The target was small ribosomal subunit protein uS19 from Pelobacter propionicus.

Target sequence: MARSIKKGPFIDEHLAKKVLAEGPNSKKIIKTWSRRSTITPDFIGLSFAVHNGRKFVPVYVTENMVGHKLGEFSPTRTFHGHAADRKSKAKR

Starting antibody Fv, numbered sequentially along each chain: VH: QVQLVQSGAEVKKPGASVKVSCKAFGYTFTGYDMHWVRQAPGQGLEWVGWIMPSDGKTNYAQKFQGRVTMTRDTSISTAYMELSRLRSDDTAVYYCARTEDGSTALGIWGQGTMVTVSS VL: DIQMTQSPSSVSASVGDRVTIACRASESDIMFLNWYQQRPGKAPQLLIYAVDNLESGVPSRFSGSGSGTDFTLTINSLQPEDFATYYCQQGDSAPSTFGGGTKLEIK

All structures and binding outcomes here are computed predictions, with no measurements behind them.

## Design 1

Heavy D101L+G102L and light F32V changed residues that respectively hydrogen-bonded to target N64, paired backbones with target Y60, and packed against target I29, S47 and P58–Y60. Predicted binding was far weaker than at the start. No reliable pose emerged, possibly because a polar contact and aromatic packing were removed together.

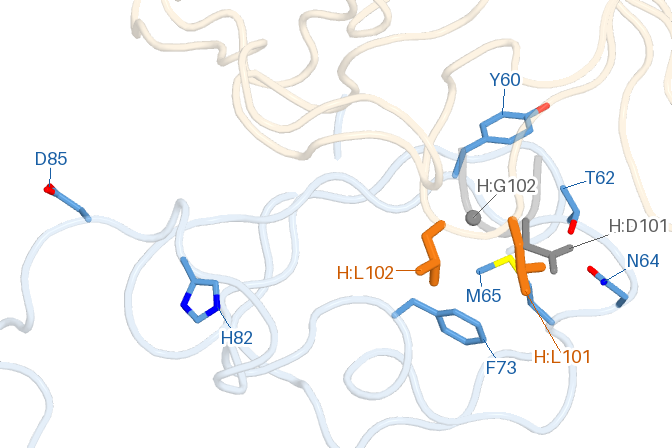
Heavy D101L+G102L near target Y60 and N64, with old side chains gray, new ones orange and target residues blue. Here and below, any dashes link polar atoms that lie close in one sampled model; the text counts only contacts that most of the models share.

## Design 2

Heavy Y32L+D33T+T58S replaced the hydrogen-bond partners of target N64 and Y60, plus a threonine without stable contacts. This was a much poorer predicted binder than the start. Its placement was uncertain; loss of the two hydrogen bonds was a plausible cause.

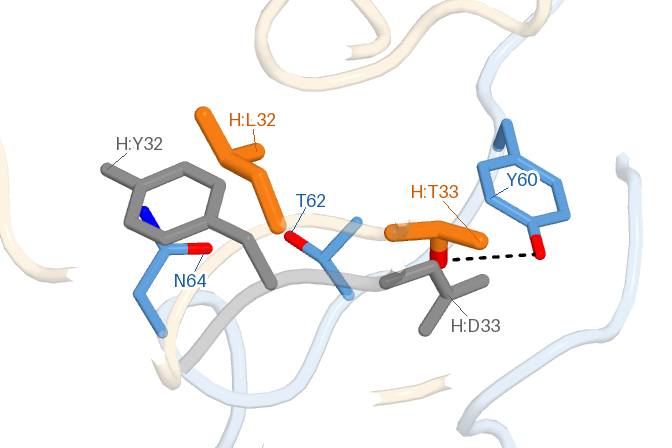
Heavy Y32L+D33T near target Y60, T62 and N64.

## Design 3

Heavy G31R+D33S+G102E altered a glycine whose backbone bonded to target T62, E63 and N64, and both hydrogen-bond partners of target Y60. By the score, it was far inferior to the start. The complex could not be modelled confidently. Long side chains in place of glycines may have obstructed close backbone pairing.

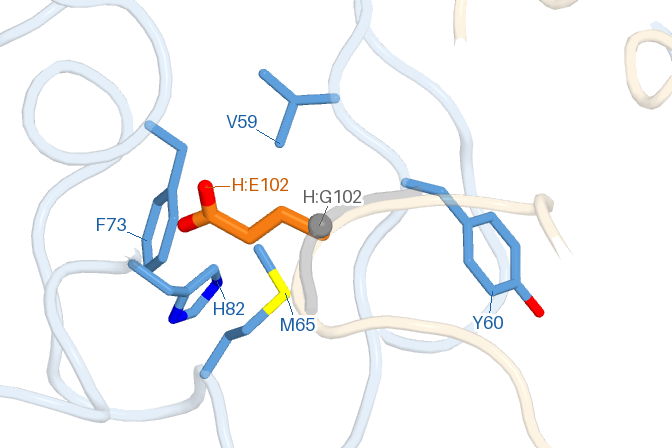
Heavy G102E, overlaid on the earlier pose, near target Y60, M65 and F73.

## Design 4

Heavy M52I+D101E+S103N changed residues that respectively packed against target I44, hydrogen-bonded to N64 and grazed Y60. Predicted binding strengthened, making this the best design so far.

In a shifted pose, heavy E101 kept the bond to target N64, packed against F73 and H82, and hydrogen-bonded to the side chain and backbone of H82. It also approached the like-charged target D85, to which heavy Y32 gained a hydrogen bond. Heavy I52 lacked stable contacts, and heavy N103 remained marginal. Glutamate's longer reach probably helped, although it was not tested alone.

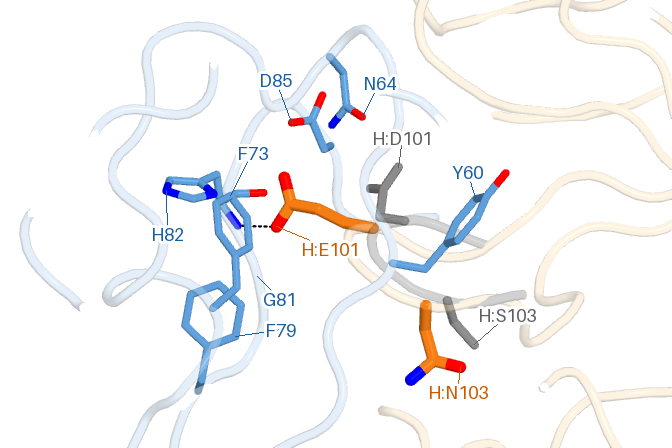
Heavy D101E+S103N near target Y60, N64, F73 and H82.

## Design 5

Heavy I108L and light F32W replaced an isoleucine resting on target K87 and the ring spanning target I29, S47 and P58–Y60. Predicted binding was much weaker than for design 4. The leucine made no lasting contact, and the tryptophan retained only target P58–Y60. The larger ring perhaps fitted poorly, but either loss could have mattered.

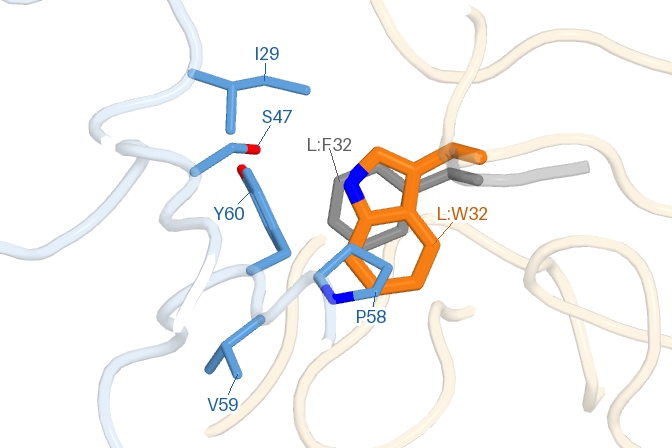
Light F32W near target I29, S47 and P58–Y60.

## Design 6

Heavy G31F and light S56Q+S93E changed the glycine bonded to target T62–N64, a serine without stable contacts, and a serine lying against target K27. The result was inferior to design 4 by the score. Heavy F31 kept the backbone bonds to target E63 and N64 and packed against N64, while light E93 still met target K27. Hydrogen bonds from heavy position 31 to target T62 and from heavy Y32 to target D85 disappeared, perhaps outweighing the added packing.

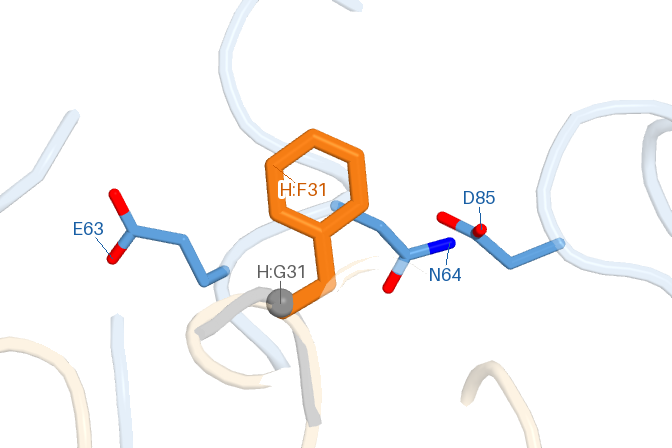
Heavy G31F near target E63, N64 and D85.

## Design 7

Heavy Y32F+E101S altered hydrogen-bond partners of target N64, D85 and H82, while light F32Y added a hydroxyl to the ring against target P58–Y60. This was a far poorer predicted binder than design 4.

The pose moved, and light Y32 gained hydrogen bonds to the target backbone at F48, V59 and Y60. However, heavy F32 only packed against target N64, heavy S101 kept only its N64 bond, and heavy G31 lost target T62. These losses probably exceeded any gain.

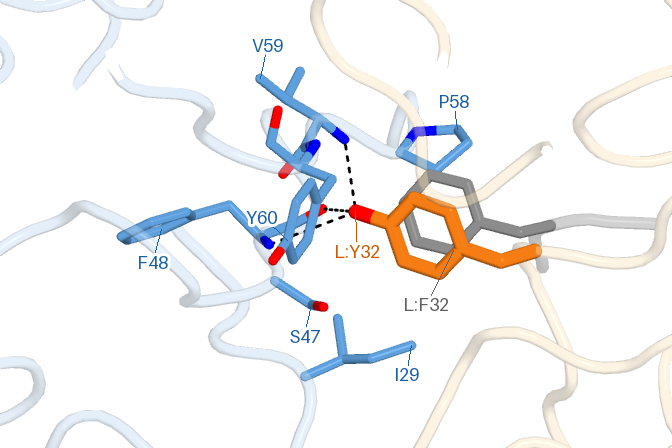
Light F32Y near target F48, V59 and Y60.

## Design 8

Light D92N+A94P changed an aspartate grazing target K27 and I29 and an alanine whose backbone bonded to K27. The design was superior to design 4 by the score, and both mutations were kept. Both new residues touched the target only lightly, the backbone bond was lost, and heavy E101 no longer sat near target D85. The contacts offered no clear explanation, though proline may have stiffened the loop.

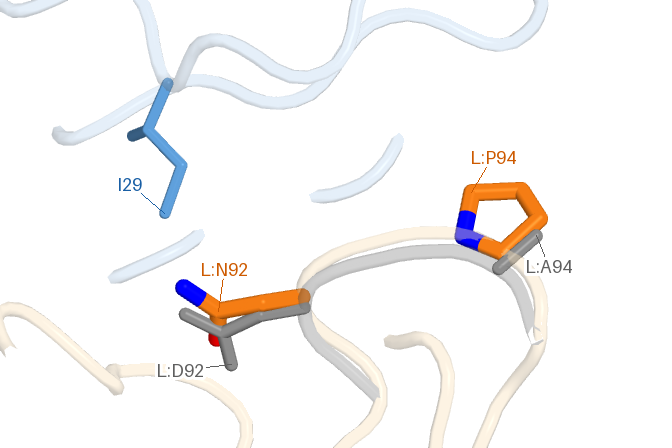
Light D92N+A94P near target I29.

## Design 9

Heavy G31A+Y32T and light N92Y replaced two residues bonded to the target T62–N64 stretch and one brushing target K27 and I29. Relative to design 8, predicted binding was far weaker. The binder shifted, heavy A31 bonded only to target N64, and heavy T32 merely grazed target T62. Heavy E101 gained packing against target N64 but lost F73 and a bond to H82. Erosion of this polar network was the likely cause.

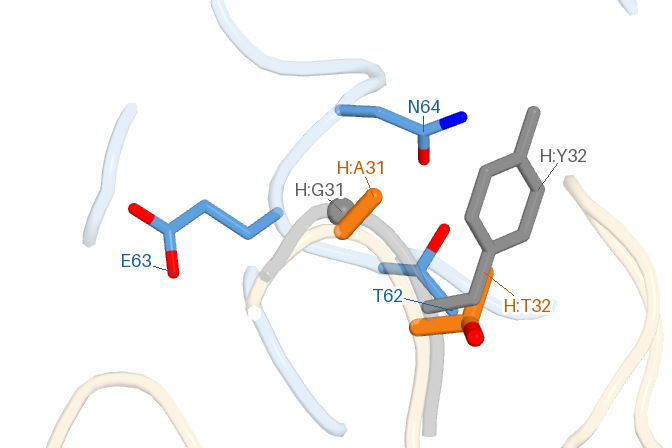
Heavy G31A+Y32T near target T62, E63 and N64.

## Design 10

Heavy S54N+G102Y+N103P changed a serine against target E63, the glycine paired with target Y60, and an asparagine skimming target P58 and Y60. It proved far inferior to design 8 by the score. No dependable pose was found; a bulky ring followed by proline may have disrupted the backbone pairing.

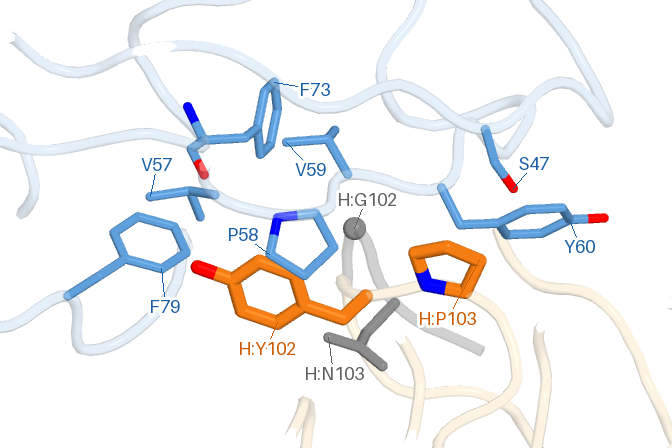
Heavy G102Y+N103P, overlaid on the earlier pose, near target P58–Y60 and F73.

## Design 11

Heavy E101R and light D29L replaced the glutamate contacting target N64, F73 and H82 and an aspartate grazing target I29. Predicted binding was much weaker than for design 8. The binding geometry was unresolved, but the larger, positive arginine probably could not reproduce glutamate's hydrogen bonds.

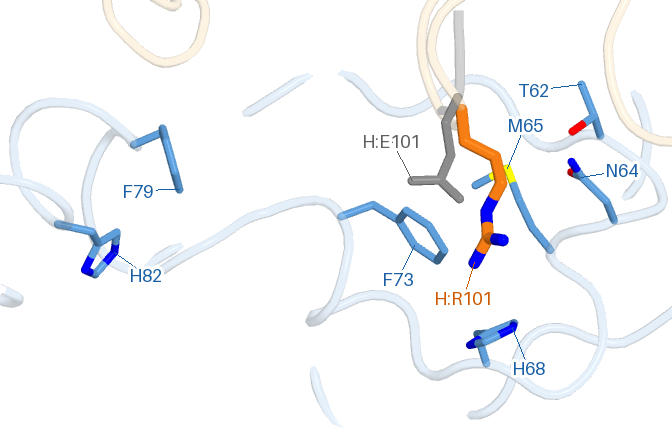
Heavy E101R near target N64, F73 and H82.

## Design 12

Heavy Y32N+S54D altered the tyrosine bonded to target N64 and the serine against target E63. It was a far poorer predicted binder than design 8. In a displaced pose, heavy N32 hardly reached target N64, and heavy D54 sat against the like-charged target E63. Heavy G31 lost its bond to E63, and heavy E101 changed contacts as in design 9. Repulsion and loss of the ring may both have contributed.

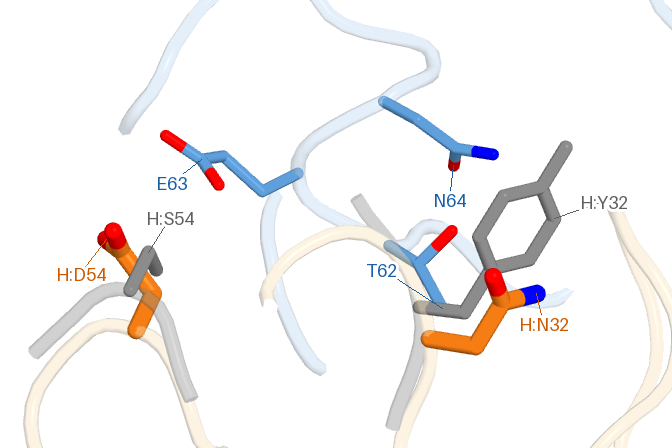
Heavy Y32N+S54D near target T62, E63 and N64.

## Design 13

Heavy Y32K+D33K+T104I replaced hydrogen-bond partners of target N64 and Y60, plus a threonine packed against Y60. By the score, this was greatly inferior to design 8. The binder could not be placed reliably, perhaps because adjacent lysines substituted poorly for an aromatic ring and a short hydrogen-bond acceptor.

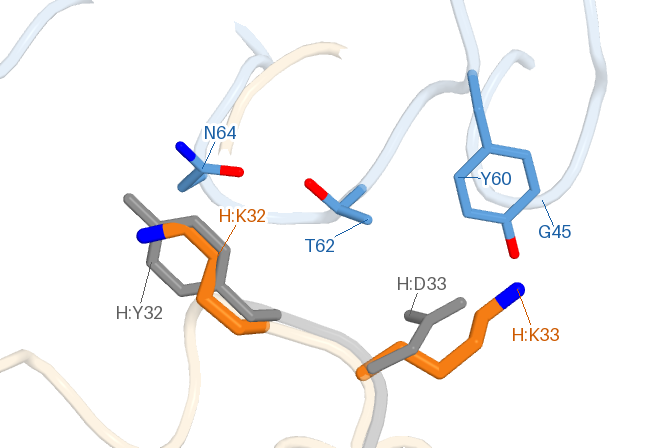
Heavy Y32K+D33K, overlaid on the earlier pose, near target Y60, T62 and N64.

## Design 14

Heavy E101T+T104N and light S93D changed the glutamate reaching target N64, F73 and H82 and the residues against target Y60 and K27. Predicted binding fell far below that of design 8. The pose was uncertain; threonine was probably too short to span the glutamate's contacts.

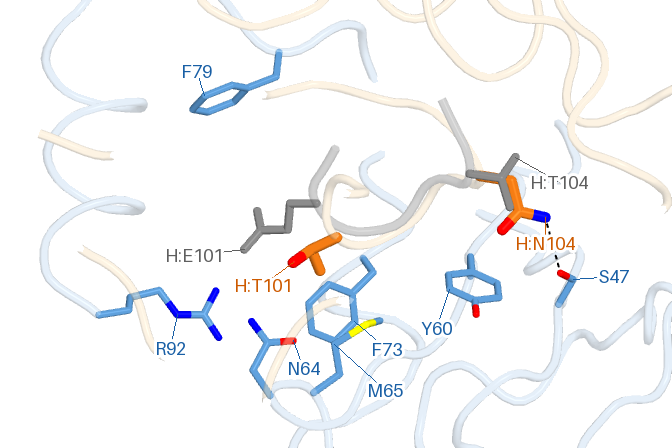
Heavy E101T+T104N near target Y60, N64 and F73.

## Design 15

Heavy M34I+D55S+T99N replaced two residues without stable target contacts and a threonine grazing target T62. This was a better predicted binder than design 8, and the mutations were kept. Heavy I34 and S55 made no lasting contact, and heavy N99 only brushed target Y60 and T62. Heavy W50 and K57 newly packed against target P24, suggesting an indirect effect on loop positioning.

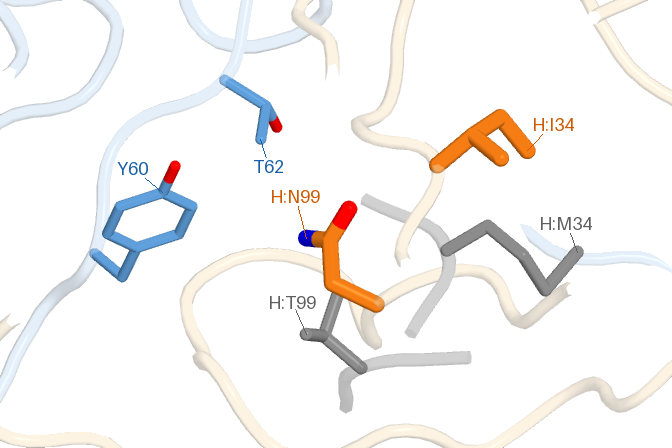
Heavy M34I+T99N with target Y60 and T62.

## What the predictions favored

Design 15 was best overall, with a confidently modelled interface and far stronger predicted binding than the start. It carried heavy M34I+M52I+D55S+T99N+D101E+S103N and light D92N+A94P.

Final sequence: VH: QVQLVQSGAEVKKPGASVKVSCKAFGYTFTGYDIHWVRQAPGQGLEWVGWIIPSSGKTNYAQKFQGRVTMTRDTSISTAYMELSRLRSDDTAVYYCARNEEGNTALGIWGQGTMVTVSS VL: DIQMTQSPSSVSASVGDRVTIACRASESDIMFLNWYQQRPGKAPQLLIYAVDNLESGVPSRFSGSGSGTDFTLTINSLQPEDFATYYCQQGNSPPSTFGGGTKLEIK

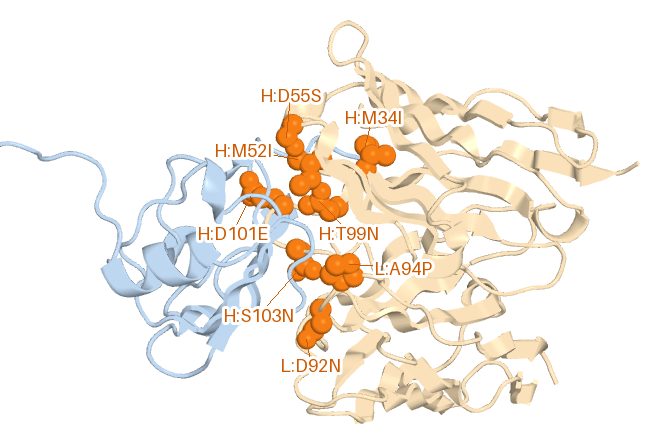
The final complex, with the target pale blue, the binder pale orange and side chains differing from the start as orange spheres.

At the core, the predictions favored glycines at heavy 31 and 102 for backbone bonds to target T62–N64 and Y60. They favored heavy Y32 and the long, acidic heavy E101 as hydrogen-bond partners for target N64, and the short, polar heavy D33 and T104 against target Y60. Hydrophobic light M31 and F32 covered the patch around target I29 and P58.

Around this core, heavy I52 packed against target I44 in the final model, heavy S54 hydrogen-bonded to target E63, and heavy E100 and light E55 formed salt bridges with target K89.

The predictions disfavored enlarging either glycine, replacing heavy Y32, heavy D33 or light F32, putting serine, threonine or arginine at heavy 101, and placing an acid beside target E63. Because mutations always came in groups, these individual preferences remained inferences. Predicted gains came from preserving the core's chemistry while making mostly modest changes around it.